The binder covered a face of the ethanolamine utilization protein EutM from Planctomycetia where several strands lie beside a loop and a short helix. Much of this surface is hydrophobic, with a glutamate and a histidine set among the nonpolar side chains.

Target sequence: MNQALGLVETKGLLALIEATDAMAKAANVEITKRIDIGGAFCTTVVTGDVGSVRAAVEAGAAAAAQVGELVGSHVIARPSEGLVEAFINK

Starting design, a 65-residue minibinder: SDEELSRLLIIKMEAAREDISDEELKEAMREVREIARENPDDEDVQSMAKSLLKIMSYKLAAQNQ

Every structure and binding outcome here was predicted, and none was measured. At the start, binder helix 1 ran from target Arg78 past Ile76, Leu83 and Phe87 to Ile37, while helix 3 lay against target His74, Phe41 and Ile37. Each set of swaps was made on the best design so far.

The first design carried Ile10→Tyr + Met48→Ser, and the predicted outcome was a loss of affinity. Tyr10 kept isoleucine's contact with target Leu83 and added a hydrogen bond to its backbone. Ser48 still touched target His74, but serine offers less nonpolar surface than methionine, which may have outweighed the new bond.

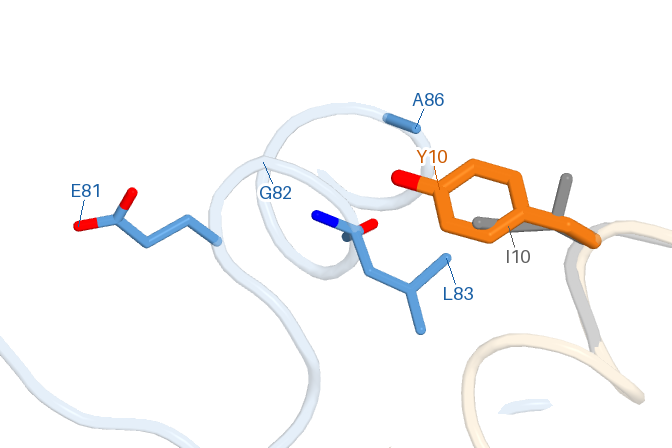
Ile10→Tyr near target Leu83 and Ala86, with the old side chain gray, the new one orange and target residues blue. The close-ups each come from a single predicted structure, whose polar contacts are dashed; the discussion ignores those that don't recur across predictions.

With Ser6→Trp + Lys12→Phe in place, the modelled binder underperformed the starting design. Trp6 spread over target Pro79, Val84 and Phe87 but gave up serine's hydrogen bond to the Ser80 backbone. Phe12 lost lysine's salt bridge with target Glu9. Binder Leu9 also left target Leu7 and Leu83, suggesting that the added bulk displaced helix 1.

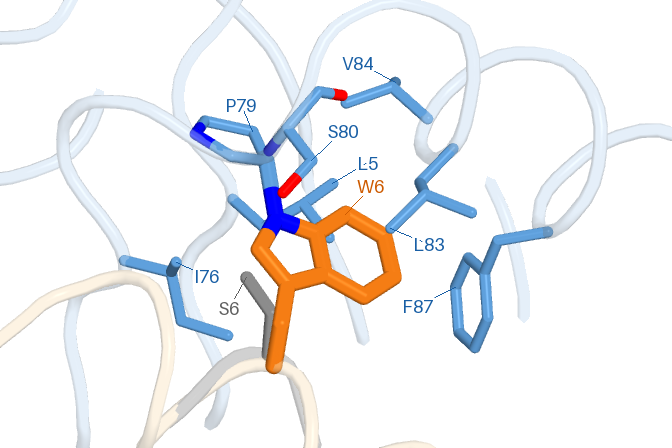
Ser6→Trp among target Pro79, Ser80, Leu83 and Phe87.

For Lys12→Thr + Tyr58→His, predicted affinity improved, and both swaps were kept. Thr12 gave up the salt bridge with target Glu9 and rested against Ile35 and Ile37, plausible partners for its methyl group. His58 stayed on target Phe41 but left Gly39. Helix 3 may have settled better: binder Ser51 now hydrogen-bonded to target His74, Lys54 paired with target Glu69, and Ile55 reached target Val71.

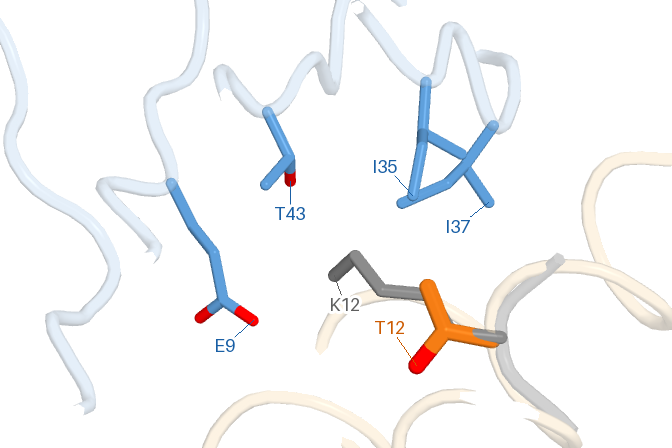
Lys12→Thr beside target Glu9, Ile35, Ile37 and Thr43.

The binder was next changed by Ala15→Glu + Ile55→Met + Lys59→Arg, and computed binding was impaired. Met55 added target Glu9 to isoleucine's contacts, and Arg59 preserved lysine's hydrogen bond to the target Ile37 backbone. Glu15 found no lasting partner, and neighbouring Ala16 lost its contact with target Ile37, a possible cause of the decline.

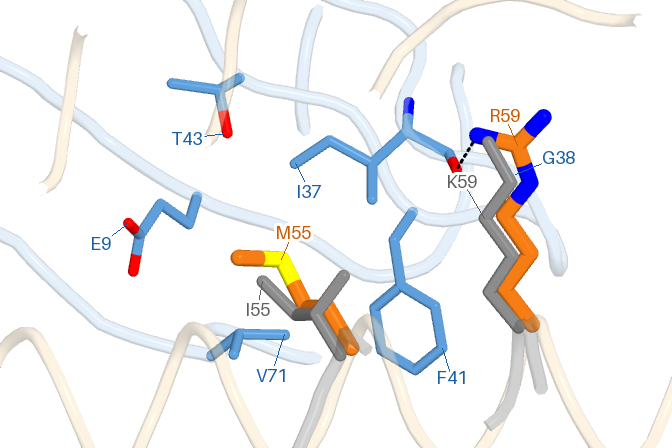
Ile55→Met + Lys59→Arg with target Glu9, Ile37, Gly38 and Phe41.

The predicted grip of the Leu9→Tyr + Glu14→Asp design loosened. Leu9 had sat among target Leu7, Ile76, Leu83 and Phe87; tyrosine traded Ile76 and Phe87 for Ile35 and Val45, and binder Met13 lost target Lys33 and Phe87. A hydroxyl may suit this oily patch poorly, though the swap at position 14, off the interface, was not tested separately.

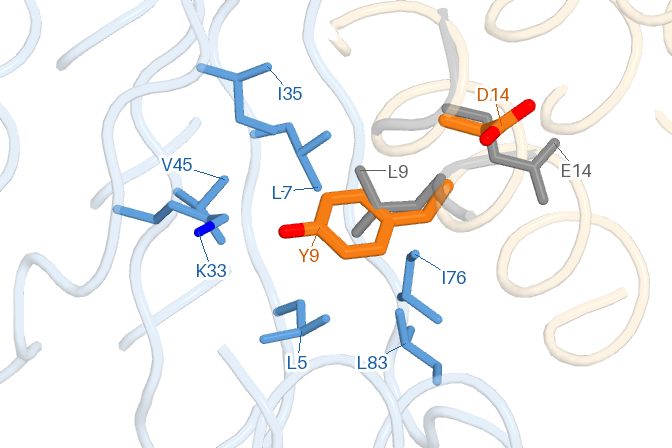
Leu9→Tyr + Glu14→Asp with target Leu7, Ile35, Val45 and Leu83.

Between the best design so far and the Ser6→Leu + Leu9→Met design, the former was predicted to bind far better. The new design could not be placed reliably, so its contacts were unknown. Leucine lacks the hydroxyl with which serine could bond to the target Ser80 backbone, which may have contributed.

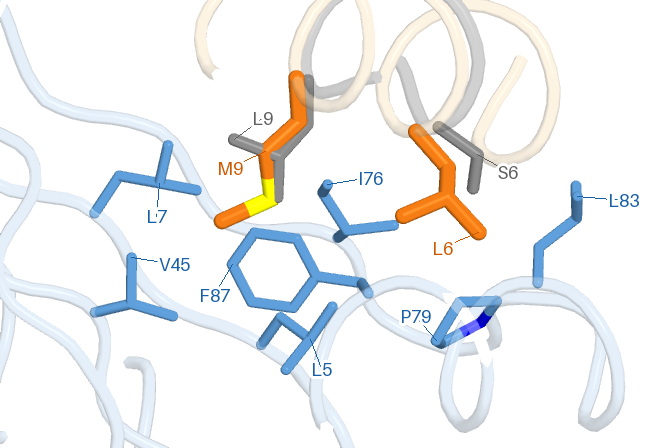
Ser6→Leu + Leu9→Met with target Leu7, Ile76, Leu83 and Phe87.

For Glu3→Asp + Ile10→Thr + Lys59→Leu, the prediction was reduced affinity. Asp3, like glutamate, only grazed target Ser80, and the smaller Thr10 drew back from target Leu83. Leu59 lost lysine's hydrogen bond to the target Ile37 backbone and most of its packing there, so both ends of the interface probably weakened.

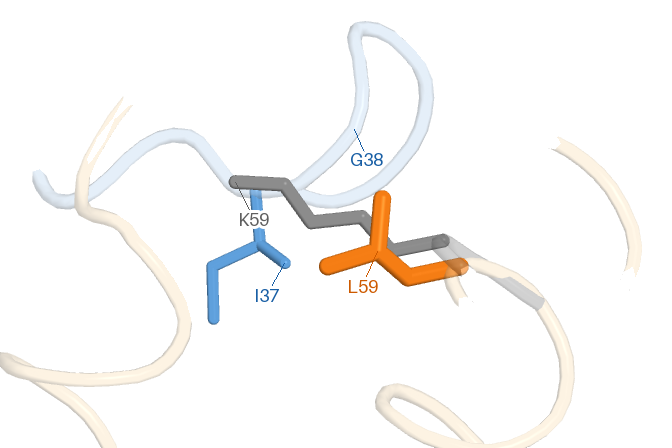
Lys59→Leu beside target Ile37 and Gly38.

Carrying Glu38→Asp + Met48→Phe, the binder was predicted to outbind the best design so far, and it took that place. Methionine had touched only target His74, whereas Phe48 also reached Leu7; an aromatic ring can cover both histidine and leucine. Binder Ser51 gained target Val71, and Ile55 gained target Glu9. Position 38, on helix 2, stayed clear of the target, although neither swap was tested alone.

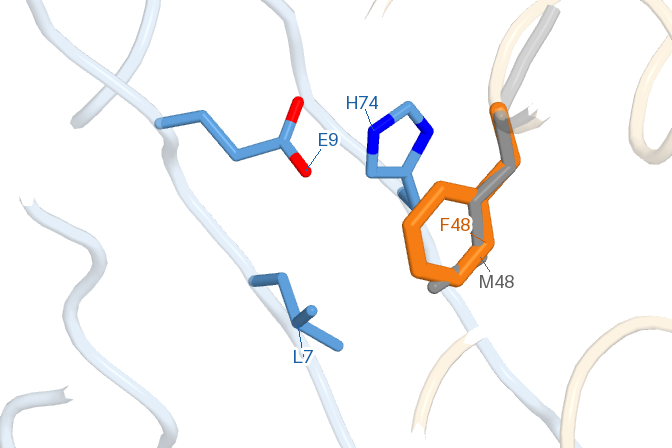
Met48→Phe beside target Leu7, Glu9 and His74.

Computed affinity for Leu5→Tyr + Leu9→Met was severely compromised. Tyr5 extended leucine's contact with target Ile76 to His74 and Val75, but Met9 lost target Phe87. Binder Thr12 also came off target Ile35 and Ile37, so the local gain may have cost helix 1 its seating farther along.

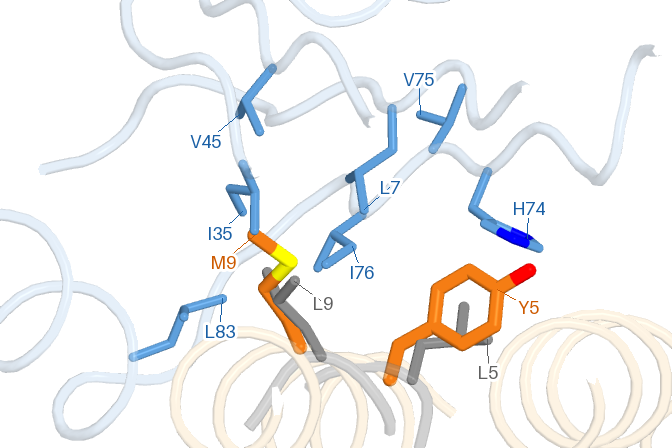
Leu5→Tyr + Leu9→Met with target Leu7, His74, Val75 and Ile76.

After Ala16→Val + Phe48→Asn + Ser51→Lys, predicted binding fell sharply. No dependable arrangement of the complex emerged, leaving the cause uncertain. The swaps enlarged a small residue facing target Ile37, removed the ring from target Leu7 and His74, and replaced a serine that had hydrogen-bonded to target Glu9 and His74.

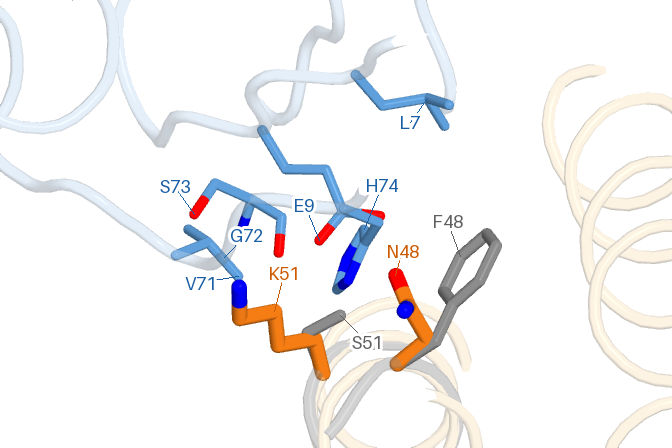
Phe48→Asn + Ser51→Lys, laid onto the earlier design's pose, near target Leu7, Glu9, Val71 and His74.

With Leu5→Phe + Ala16→Asp + Ile55→Leu, the modelled hold on the target slackened greatly. Again there was no trustworthy pose to interpret. A carboxylate in place of alanine against target Ile37 would probably be costly, but the residues that had met target Ile76 and Phe41 changed too.

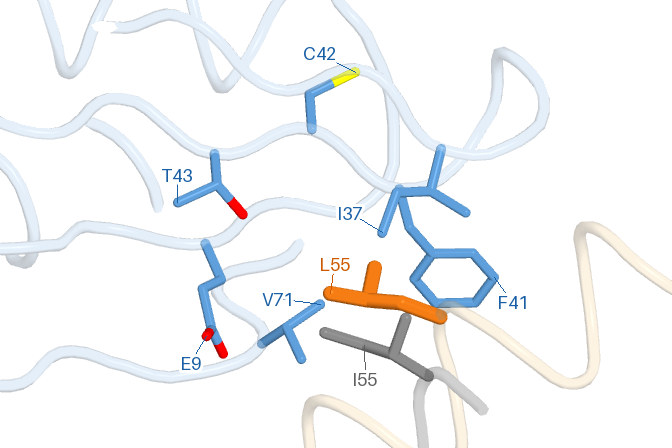
Ile55→Leu among target Glu9, Ile37, Phe41 and Val71.

Set against the Phe48→Glu + Lys54→Trp design, the best design so far was by far the stronger predicted binder. Glu48 hydrogen-bonded to target His74 but lost Leu7 and brought its negative charge close to target Glu9, a likely repulsion. Trp54 exchanged the salt bridge with target Glu69 for contact with Phe41, and binder Ser51 lost its hydrogen bonds to target Glu9 and His74.

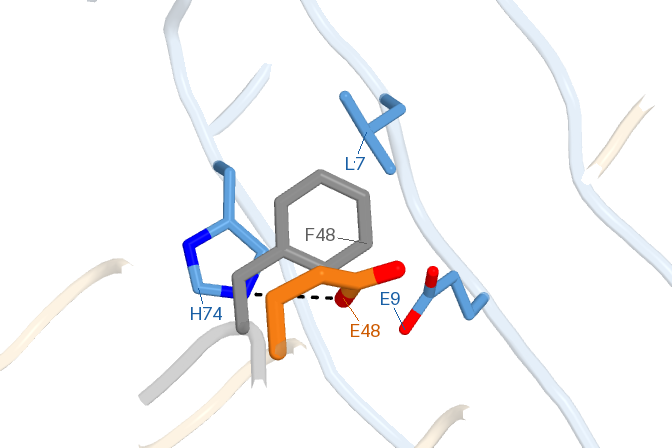
Phe48→Glu beside target Leu7, Glu9 and His74.

The next design carried Leu5→Gln + Leu9→Phe, with essentially no predicted change in affinity, and was not kept. Gln5 stayed on target Ile76 and bonded to the Val75 backbone. Phe9 left target Ile76 and Phe87 for the target's Leu5, Ile35 and Val45, while binder Thr12 lost target Ile35 and Ile37. Gains and losses may have cancelled.

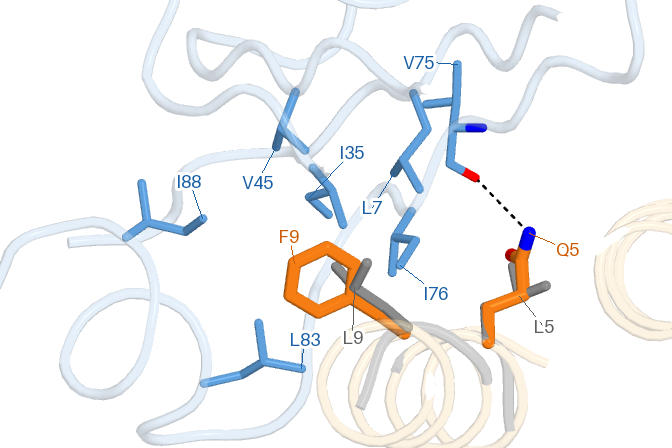
Leu5→Gln + Leu9→Phe with target Leu7, Ile35, Val45 and Val75.

With Asp2→Glu + Ala16→Pro in place, the modelled binder fell far short of the best design so far. Glu2 kept the hydrogen bonds to the backbone of target Ala77 and Arg78 but lost aspartate's Arg78 salt bridge and Ile76 contact. Pro16 touched target Ile35 and Asp36 as well as Ile37, yet proline lacks a backbone amide hydrogen and may have disturbed helix 1.

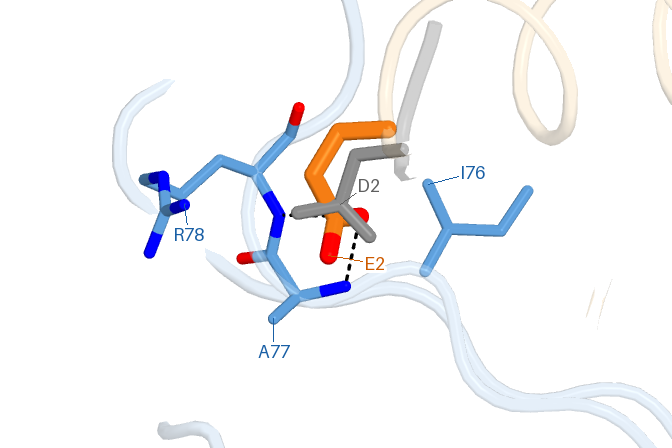
Asp2→Glu beside target Ile76, Ala77 and Arg78.

Expected affinity for Leu5→Val + Leu9→Trp was greatly reduced. Val5 still met target Ile76, and Trp9 added the target's Leu5, Gly6 and Val45 to leucine's partners. However, binder Asp2 lost its bonds to the backbone of target Ala77 and Arg78, suggesting that the repacking pulled the start of helix 1 out of position.

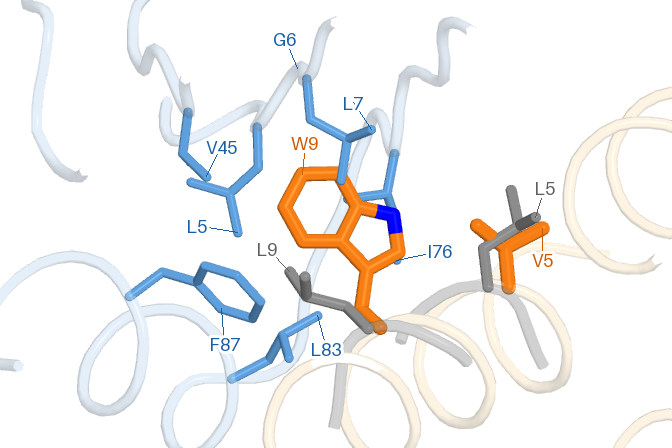
Leu5→Val + Leu9→Trp with target Leu7, Val45, Ile76 and Phe87.

The binder was then changed by Ile10→Thr + Ser47→Ala + Phe48→Leu, and a large predicted impairment followed. Its placement was too uncertain for contacts to explain this. Ile10 and Ser47 had only brushed the target, whereas Phe48 had covered target Leu7 and His74, but the three effects could not be separated.

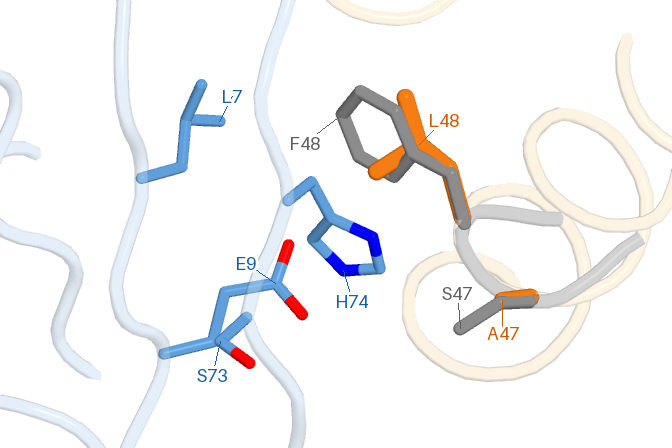
Ser47→Ala + Phe48→Leu near target Leu7, Ser73 and His74.

The computed grip of the Lys54→Tyr + Ile55→Met + Gln65→Ser design tightened, and all three swaps were kept. Tyr54 replaced the salt bridge to target Glu69 with a hydrogen bond and laid its ring against Phe41 and Val71, apparently suiting both polar and nonpolar neighbours. Met55 retained isoleucine's partners, position 65 stayed off the target, and binder Met13 gained target Ile35. No single swap could be credited.

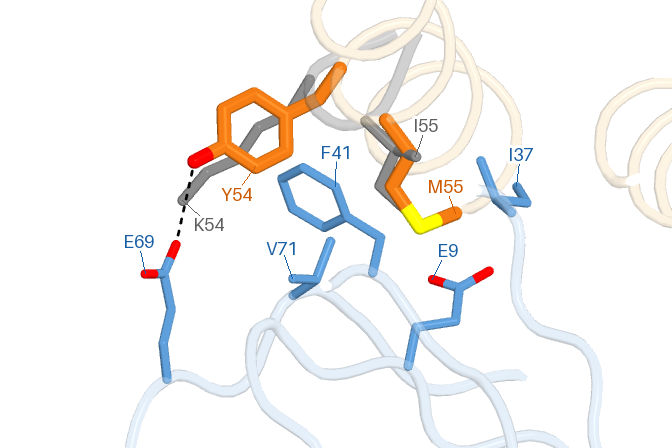
Lys54→Tyr + Ile55→Met with target Ile37, Phe41, Glu69 and Val71.

Of the Ser6→Ala + Met13→Ala design and the best design so far, the latter was the better predicted binder. Ala6 lost the hydrogen bond to target Ser80, Ala13 left target Lys33 and only skimmed Ile35 and Phe87, and binder Leu9 lost target Leu83. The shortened side chains probably left this patch underfilled.

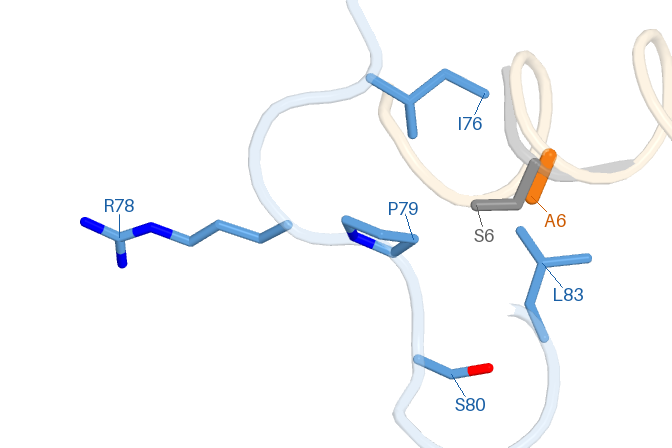
Ser6→Ala near target Ile76, Ser80 and Leu83.

The best design overall combined Lys12→Thr + Glu38→Asp + Met48→Phe + Lys54→Tyr + Ile55→Met + Tyr58→His + Gln65→Ser. It was predicted to bind far better than the starting design, with a confidently modelled interface.

Final sequence: SDEELSRLLIITMEAAREDISDEELKEAMREVREIARDNPDDEDVQSFAKSLLYMMSHKLAAQNS

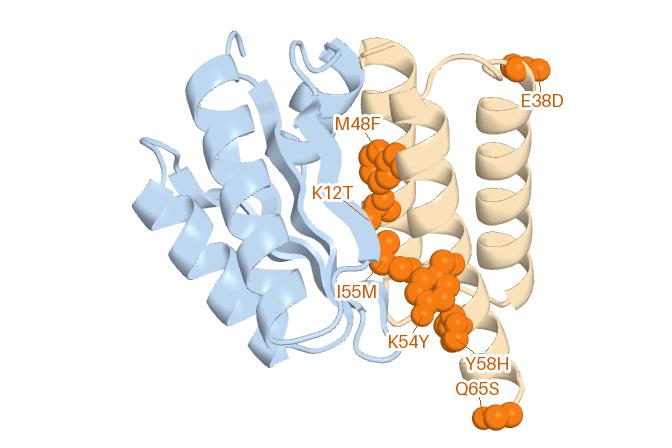
The final complex, with the target pale blue, the binder pale orange and side chains that differ from the start as orange spheres.

On binder helix 1, the predictions favored modest side chains: Asp2 and Ser6 bonding to the backbone of the target's loop, Leu5, Leu9, Ile10 and Met13 covering the hydrophobic patch, and compact Thr12 and Ala16 against target Ile37. On helix 3, they favored Phe48 over target Leu7 and His74, a small hydroxyl at 51 for target Glu9 and His74, and Tyr54, Met55 and His58 around target Phe41, with Lys59 reaching the target Ile37 backbone.

Because swaps always came in groups, these preferences were inferences. The predictions went against designs with methionine, tyrosine or tryptophan at binder position 9, any tested replacement of Ser6 or Ala16, or loss of the ring at 48, including a negative charge there beside target Glu9. Above all, they did not favor extra contacts from a larger side chain when established contacts elsewhere were lost.